# Binding a Bacillus ImmA/IrrE metallo-endopeptidase

The binder covers a mostly helical surface of this Bacillus ImmA/IrrE family metallo-endopeptidase, where leucine and phenylalanine side chains lie beside positively charged residues and a loop. It is a 92-residue minibinder that meets the target with its helices 2 and 3. All structures and binding outcomes here are computed predictions, untested by experiment.

Target sequence: MDIAYRSNLKVEFLNISSRYYAGTIIIDNRLSPQEQWQDFGHELCHALRHEGNQLIMPPLFRELQEMQAKRFAYKFCIPTFMLRKIKLTTENDLIKDISLAFKVTYNFARSRLLYRV

Starting binder, the first lead: LSRPIILSPDITQDEIQELIDDAQALETVADVISFGRRLRDAENEAARKVNEKYKNDDEKAIELLLRLAAKADQIWDAVPEQGFEAIWLENQ

Co-folded model of the target and the binder:
């Protein structure tokens, strides 16, 4: 993946749940392409923002960091400037149009629309 | 181009906006990744200072770490959108 090459981040597709570990973004090979793309955005946040802070932050912050990764993935997969364009041209089902245009699941697209920022 | 990034729980909204503007001006994937790593390092350093200063007051340390995270979130919200535009268009 071009981002990983340019950043010296390693990406591996394995038959385990997606995660970030020791400089490697692991993407669950069993998922649909849409889910893999969403997971990449999620783990990229861990690689960029959360790398090296395990001993700094209290354990209760793990849930906060997962929420931060969800926020990051929404904007990475469905950028605000692109979302504004599709809202103006939607036909009948805005959520479905977003899901198809950005290659994400219907539920992810719905959650992105409800996310305020 | 590469001003030092300094964060604290007490960072002002004007300072946050300057960093948001910096993130929004990024043009390449490499610059976005570099900015993100610098922002992370600044966030971690601020967190270390909070933990050291309040090592005997867990409630205060947690309060300030939550405040720091909330303020840093405002800047992090800009990171995935600006430098990734070219990559997103390439993958469409």
């Amino acid at each position: 993946m071009d981002i990983a090459y340019r950043s010296n981040l390693k990406v591996e597709f394995l038959n385990i749940s997606s995660r970030y570990y020791a400089g490697t973004i692991i993407i669950d090979n069993r998922l649909s392409p849409q889910e893999q793309w969403q997971d990449f955005g999620h783990e990229l946040c861990h690689a960029l923002r959360h790398e090296g802070n395990q001993l700094i932050m209290p354990p209760l912050f793990r849930e906060l960091q997962e929420m931060q990764a969800k926020r990051f993935a929404y904007k990475f997969c469905i950028p605000t400037f692109m979302l504004r364009k599709i809202k103006l041209t939607t036909e009948n089902d805005l959520i479905k149009d977003i899901s198809l245009a950005f290659k994400v699941t219907y539920n992810f697209a719905r959650s992105r629309l409800l996310y305020r920022v | 181009l590469s001003r030092p990034i300094i964060l604290s729980p007490d960072i002002t909204q004007d300072e946050i906006q300057e960093l948001i503007d910096d993130a929004q001006a990024l043009e390449t994937v490499a610059d976005v990744i570099s900015f993100g790593r610098r922002l992370r390092d600044a966030e971690n350093e601020a967190a270390r200072k909070v933990n050291e200063k309040y090592k005997n007051d867990d409630e205060k340390a947690i309060e300030l770490l939550l405040r720091l995270a909330a303020k840093a979130d405002q800047i992090w919200d800009a990171v995935p959108e600006q430098g990734f535009e070219a990559i997103w268009l390439e993958n469409q």

## The aromatic face

Binder Glu81 forms a salt bridge with target Lys75 and hydrogen-bonds to target Thr80; binder Glu90 has no stable partner. What do E81F and E90F do?

Prediction: The mutant ranks lower. The binder shifts, placing Phe81 against target Ile3, Leu48 and Phe72, and Phe90 against target Phe102. Accommodating the rings may disturb helix 2, which loses some packing.

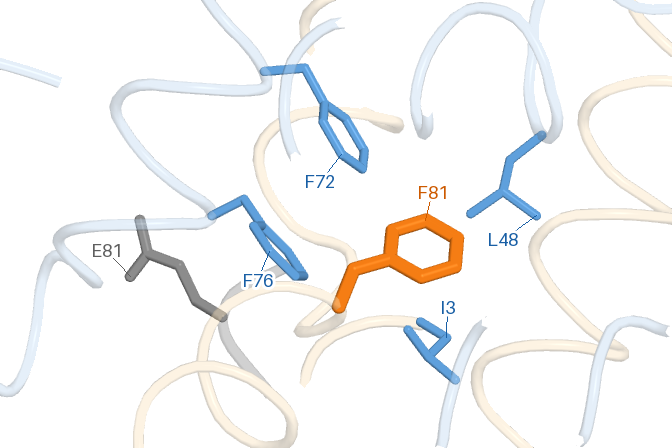
E81F near target Ile3, Leu48 and Phe72, with the old binder laid onto the new pose (old side chain gray, new orange, target blue). Here and below, any dashes link polar atoms that lie close in one sampled model; the text counts only contacts that most of the models share.

Binder Phe84 rests on target Phe76. How does F84H fare?

Prediction: Predicted binding is about unchanged, so the current lead stays. His84 touches target Phe76 and Pro79, suggesting that another flat ring can serve in this pose.

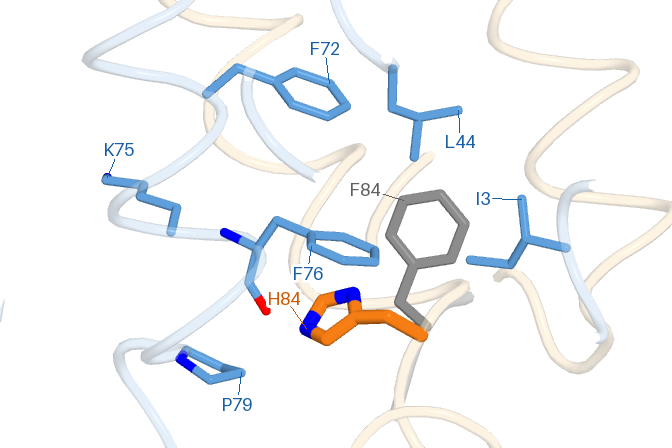
F84H near target Phe72, Phe76 and Pro79.

## Target Ser7 and the Ile56 loop

Binder Arg37 hydrogen-bonds to the backbone of target Ser7, and binder Ala72 grazes target Arg49. What follows from R37L and A72M?

Prediction: A large predicted loss. Leu37 lies against target Leu48, Met72 remains peripheral, and binder Glu43 loses its salt bridge to target Arg49. The missing polar links may be responsible.

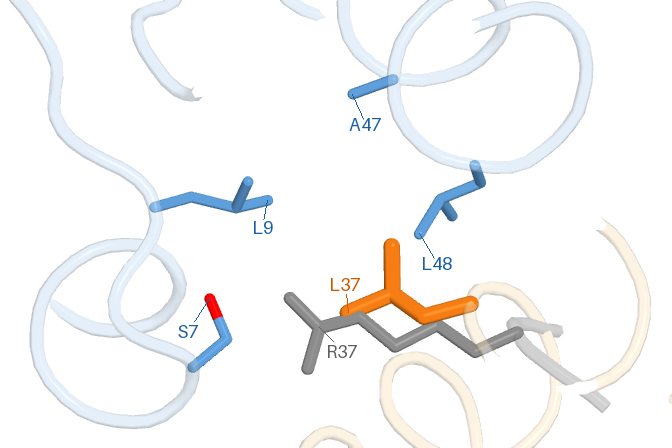
R37L near target Ser7, Leu9 and Leu48.

Binder Ile33 covers target Ser7 and Leu48, while binder Leu65 meets target Pro58 and Phe61. What about I33G with L65V?

Prediction: This is expected to be a much weaker binder. Gly33 hardly reaches the target, and Val65 keeps only target Phe61. Lost hydrophobic packing is a likely cause, and glycine may also loosen helix 2.

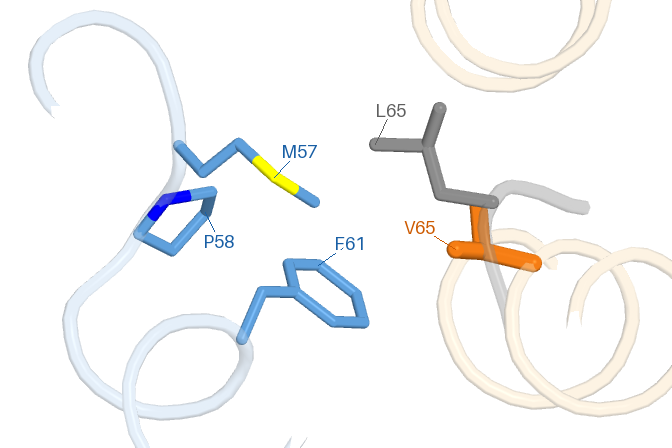
L65V near target Met57, Pro58 and Phe61.

Binder Arg48 leans on target Ile56; binder Ala69 skims target Arg49, Leu64 and Gln68. How do R48N and A69S compare?

Prediction: Predicted affinity is lower. In a shifted pose, Ser69 touches target Leu64 and hydrogen-bonds to target Gln68, but binder Asn44, Asn48 and Asn51 no longer engage target Ile56. Releasing that loop probably outweighs the new bond.

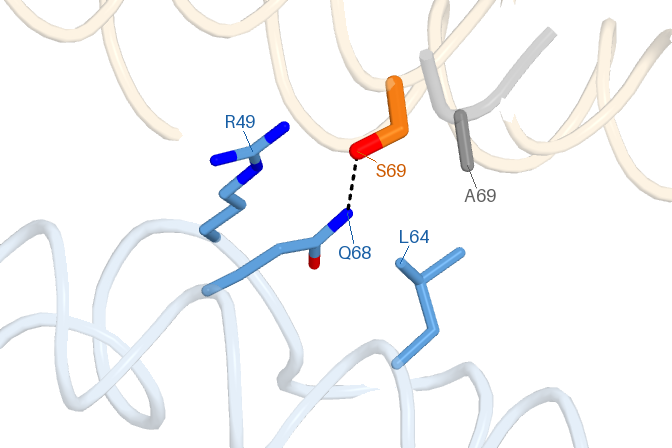
A69S near target Arg49, Leu64 and Gln68.

## The surface around target Thr80

Binder Glu85 lies against target Phe81, and binder Leu89 makes no lasting contact. Where do E85V and L89V rank?

Prediction: The mutant ranks higher and becomes the current lead. Val85 still meets target Phe81, Val89 stays off the interface, and binder Trp88 leaves target Met82 and Phe102. Valine may suit an aromatic neighbour better than glutamate, though neither edit is isolated.

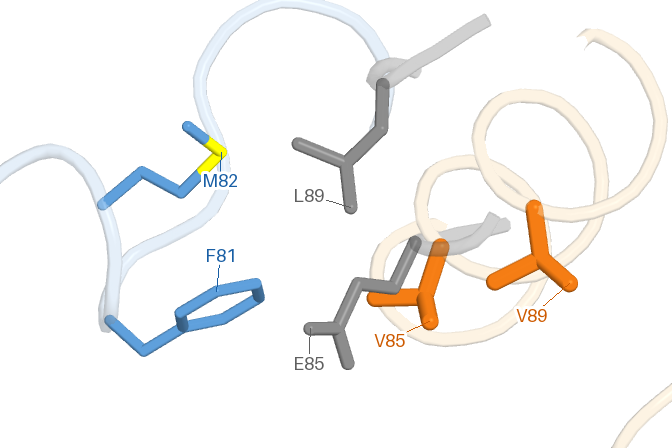
E85V and L89V with target Phe81 and Met82.

Binder Asn44 touches target Ile56, while binder Glu81 engages target Lys75, Pro79 and Thr80. What do N44K and E81D do?

Prediction: Predicted binding is much weaker. Lys44 only brushes target Gly52. The shorter Asp81 retains hydrogen bonding to target Thr80 but loses the salt bridge and its contact with target Pro79. Either edit could be responsible.

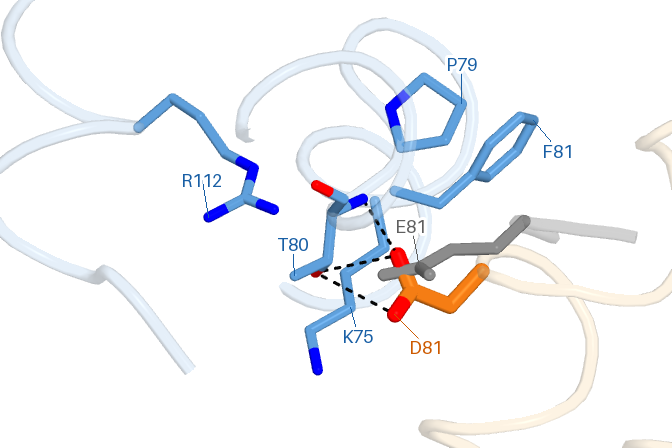
E81D near target Lys75, Pro79 and Thr80.

With binder Asn44 on target Ile56 and binder Val85 on target Phe81, what comes of N44W and V85L?

Prediction: The mutant ranks far lower and cannot be placed reliably on the target. Tryptophan may crowd the loop, but there are no dependable contacts to confirm this.

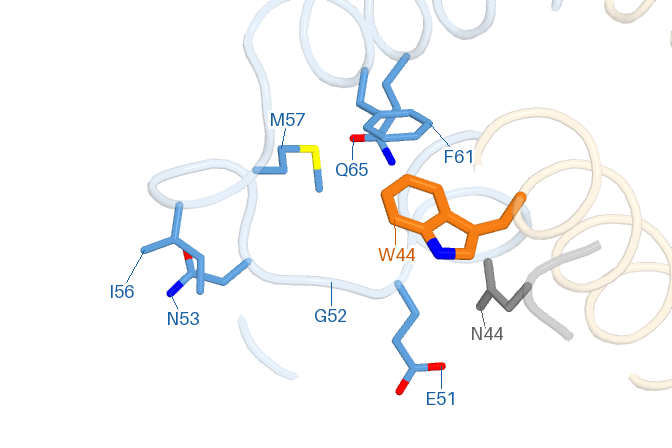
N44W with target Gly52, Asn53 and Ile56.

Binder Pro80 sits against target Phe72, Lys75 and Phe76. How does P80I fare?

Prediction: Predicted affinity is far lower. Ile80 keeps those neighbours, while helix 2 rearranges its contacts, losing packing on target Ile3, Ser7 and Ile56. A bulky, branched side chain may fit poorly in this space.

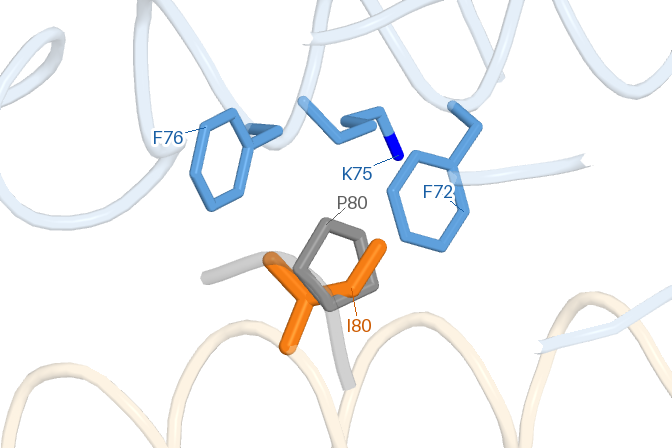
P80I against target Phe72, Lys75 and Phe76.

## Around target Leu48 and Arg49

Binder Glu43 forms a salt bridge with target Arg49. What is the effect of E43D?

Prediction: The predicted loss is large, and the model finds no convincing bound arrangement. Aspartate keeps the charge but is one carbon shorter, so reach probably matters.

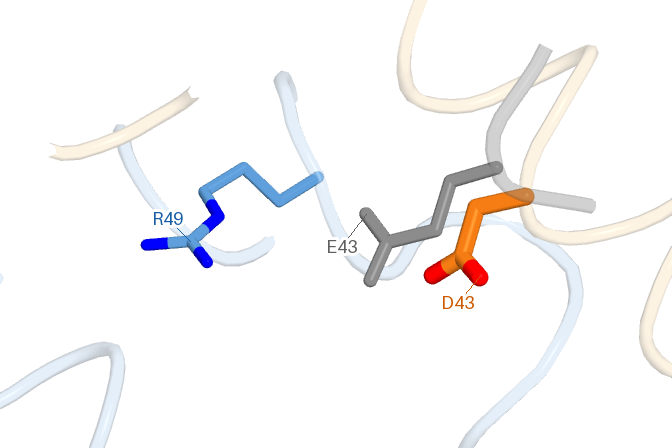
E43D with target Arg49.

Binder Ala47 lightly touches target Ile56 and Met57, a helical turn from binder Glu43 and its salt bridge. What about E43D together with A47L?

Prediction: This mutant also ranks far lower, with its placement uncertain. E43D alone suffices for such a result, so little can be inferred about leucine except that it offers no rescue.

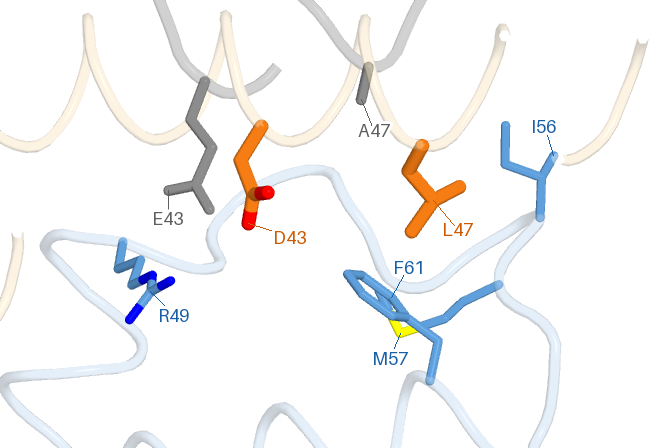
A47L and E43D with target Arg49, Ile56 and Met57.

Binder Arg48 contacts target Ile56, and binder Glu81 makes polar links to target Lys75 and Thr80. What do R48M and E81M bring?

Prediction: A predicted gain, and both edits join the current lead. The binder repositions: its Met48 keeps target Ile56, while Met81 settles against target Leu48, Phe72 and Phe76. Flexible methionine plausibly suits this hydrophobic patch, although the edits' contributions cannot be separated.

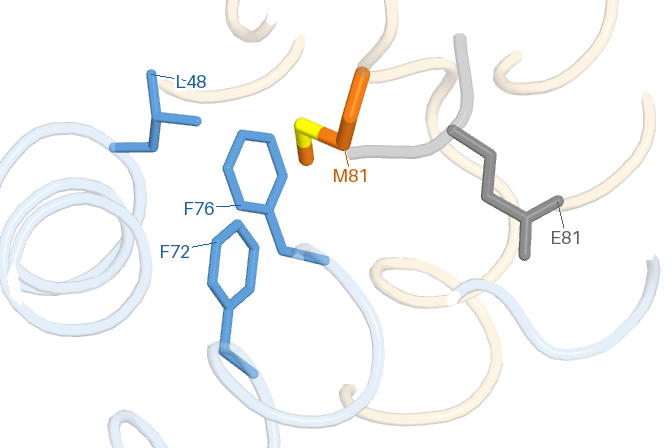
E81M near target Leu48, Phe72 and Phe76, with the old binder laid onto the new pose.

Binder Met48 rests on target Ile56, and binder Phe84 now contacts target Leu9, Leu44, Leu48 and Phe76. How do M48R and F84H fare?

Prediction: A much weaker binder is expected. The pose moves, binder Arg48 scarcely reaches target Ile56, and His84 has no persistent partner. Histidine was tolerated earlier, but may be too polar for this leucine-rich setting; M48R could also contribute.

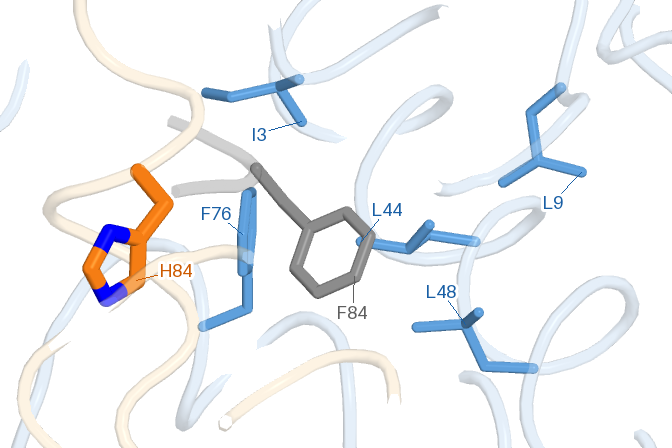
F84H with target Leu9, Leu44, Leu48 and Phe76.

Binder Arg40 runs along target Arg49, His50 and Glu51, hydrogen-bonding to the last one's backbone, while binder Glu43 pairs with target Arg49. What follows from R40Y and E43Y?

Prediction: Predicted binding is far weaker, and no trustworthy pose emerges. Tyrosine cannot replace the salt bridge, and the rings may fit this polar stretch poorly.

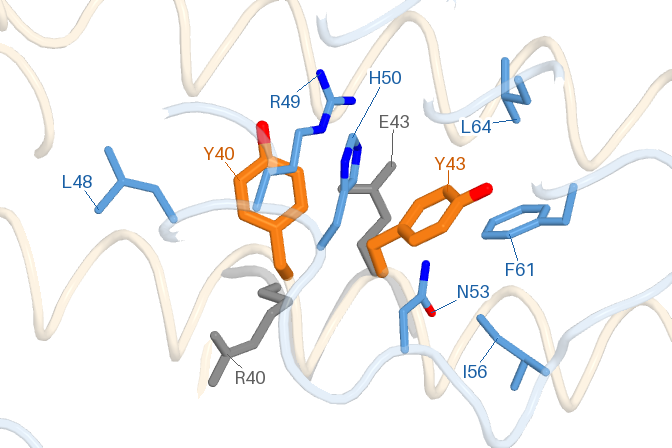
R40Y and E43Y near target Leu48, Arg49 and His50, with the mutant laid onto the earlier design's pose.

## Beside target Lys75

In the current lead, binder Pro80 has no consistent contact with the target. What does P80A do?

Prediction: Predicted affinity is higher, and this mutant becomes the current lead. The pose shifts, seating Ala80 against target Phe72, Lys75 and Phe76 and restoring binder Arg37's hydrogen bond to target Ser7. Alanine probably fits where isoleucine crowds, and it favors a helix more than proline does.

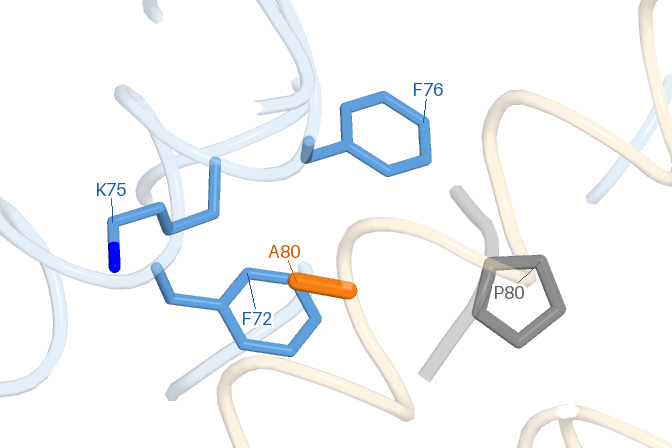
P80A near target Phe72, Lys75 and Phe76, with the old binder laid onto the new pose.

Binder Met81 now lies along target Lys75, Pro79 and Thr80. How does M81E compare?

Prediction: It ranks about level, so methionine stays. Glu81 touches target Lys75 and Pro79 and hydrogen-bonds to target Thr80, suggesting that polar and nonpolar contacts serve similarly here.

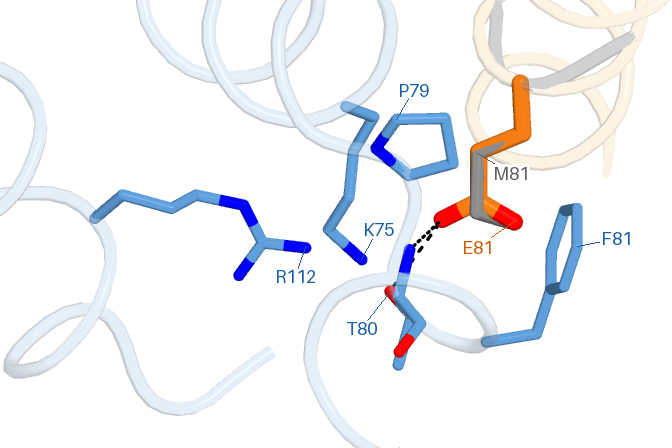
M81E near target Lys75, Pro79 and Thr80.

## The whole interface

The best design carries R48M, P80A, E81M, E85V and L89V, and ranks far higher than the start.

Final sequence: LSRPIILSPDITQDEIQELIDDAQALETVADVISFGRRLRDAENEAAMKVNEKYKNDDEKAIELLLRLAAKADQIWDAVAMQGFVAIWVENQ

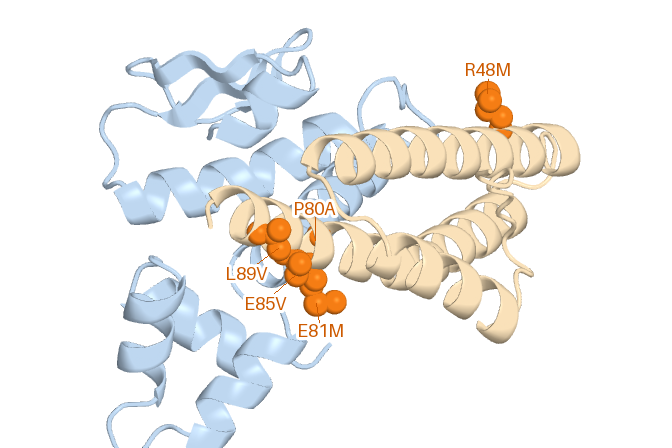
The final complex, with the target pale blue, the binder pale orange and side chains that differ from the start as orange spheres.

The predictions favor acidic side chains facing the target's positive charges. The clearest case is binder Glu43, which appears to need its full length to reach target Arg49. Binder Asp73 and Asp77 both pair with target Arg71, and binder Trp76 covers target Leu48, Arg49 and Phe72, although no mutant tests these positions.

On helix 3, the predictions favor a small alanine at 80 against the target's aromatic face, phenylalanine at 84 and, less certainly, valine at 85. Position 81 accepts methionine or glutamate in the final design. Elsewhere they favor keeping hydrophobic bulk at binder Ile33 and Leu65, the long, polar Arg37 and Arg40, and the compact Asn44, though this evidence comes from paired edits.

They disfavor shortening binder Glu43, placing a bulky branched residue at 80, and putting tyrosines at 40 and 43. Because the binder can shift on this surface, an edit tolerated in one pose needs checking again in another.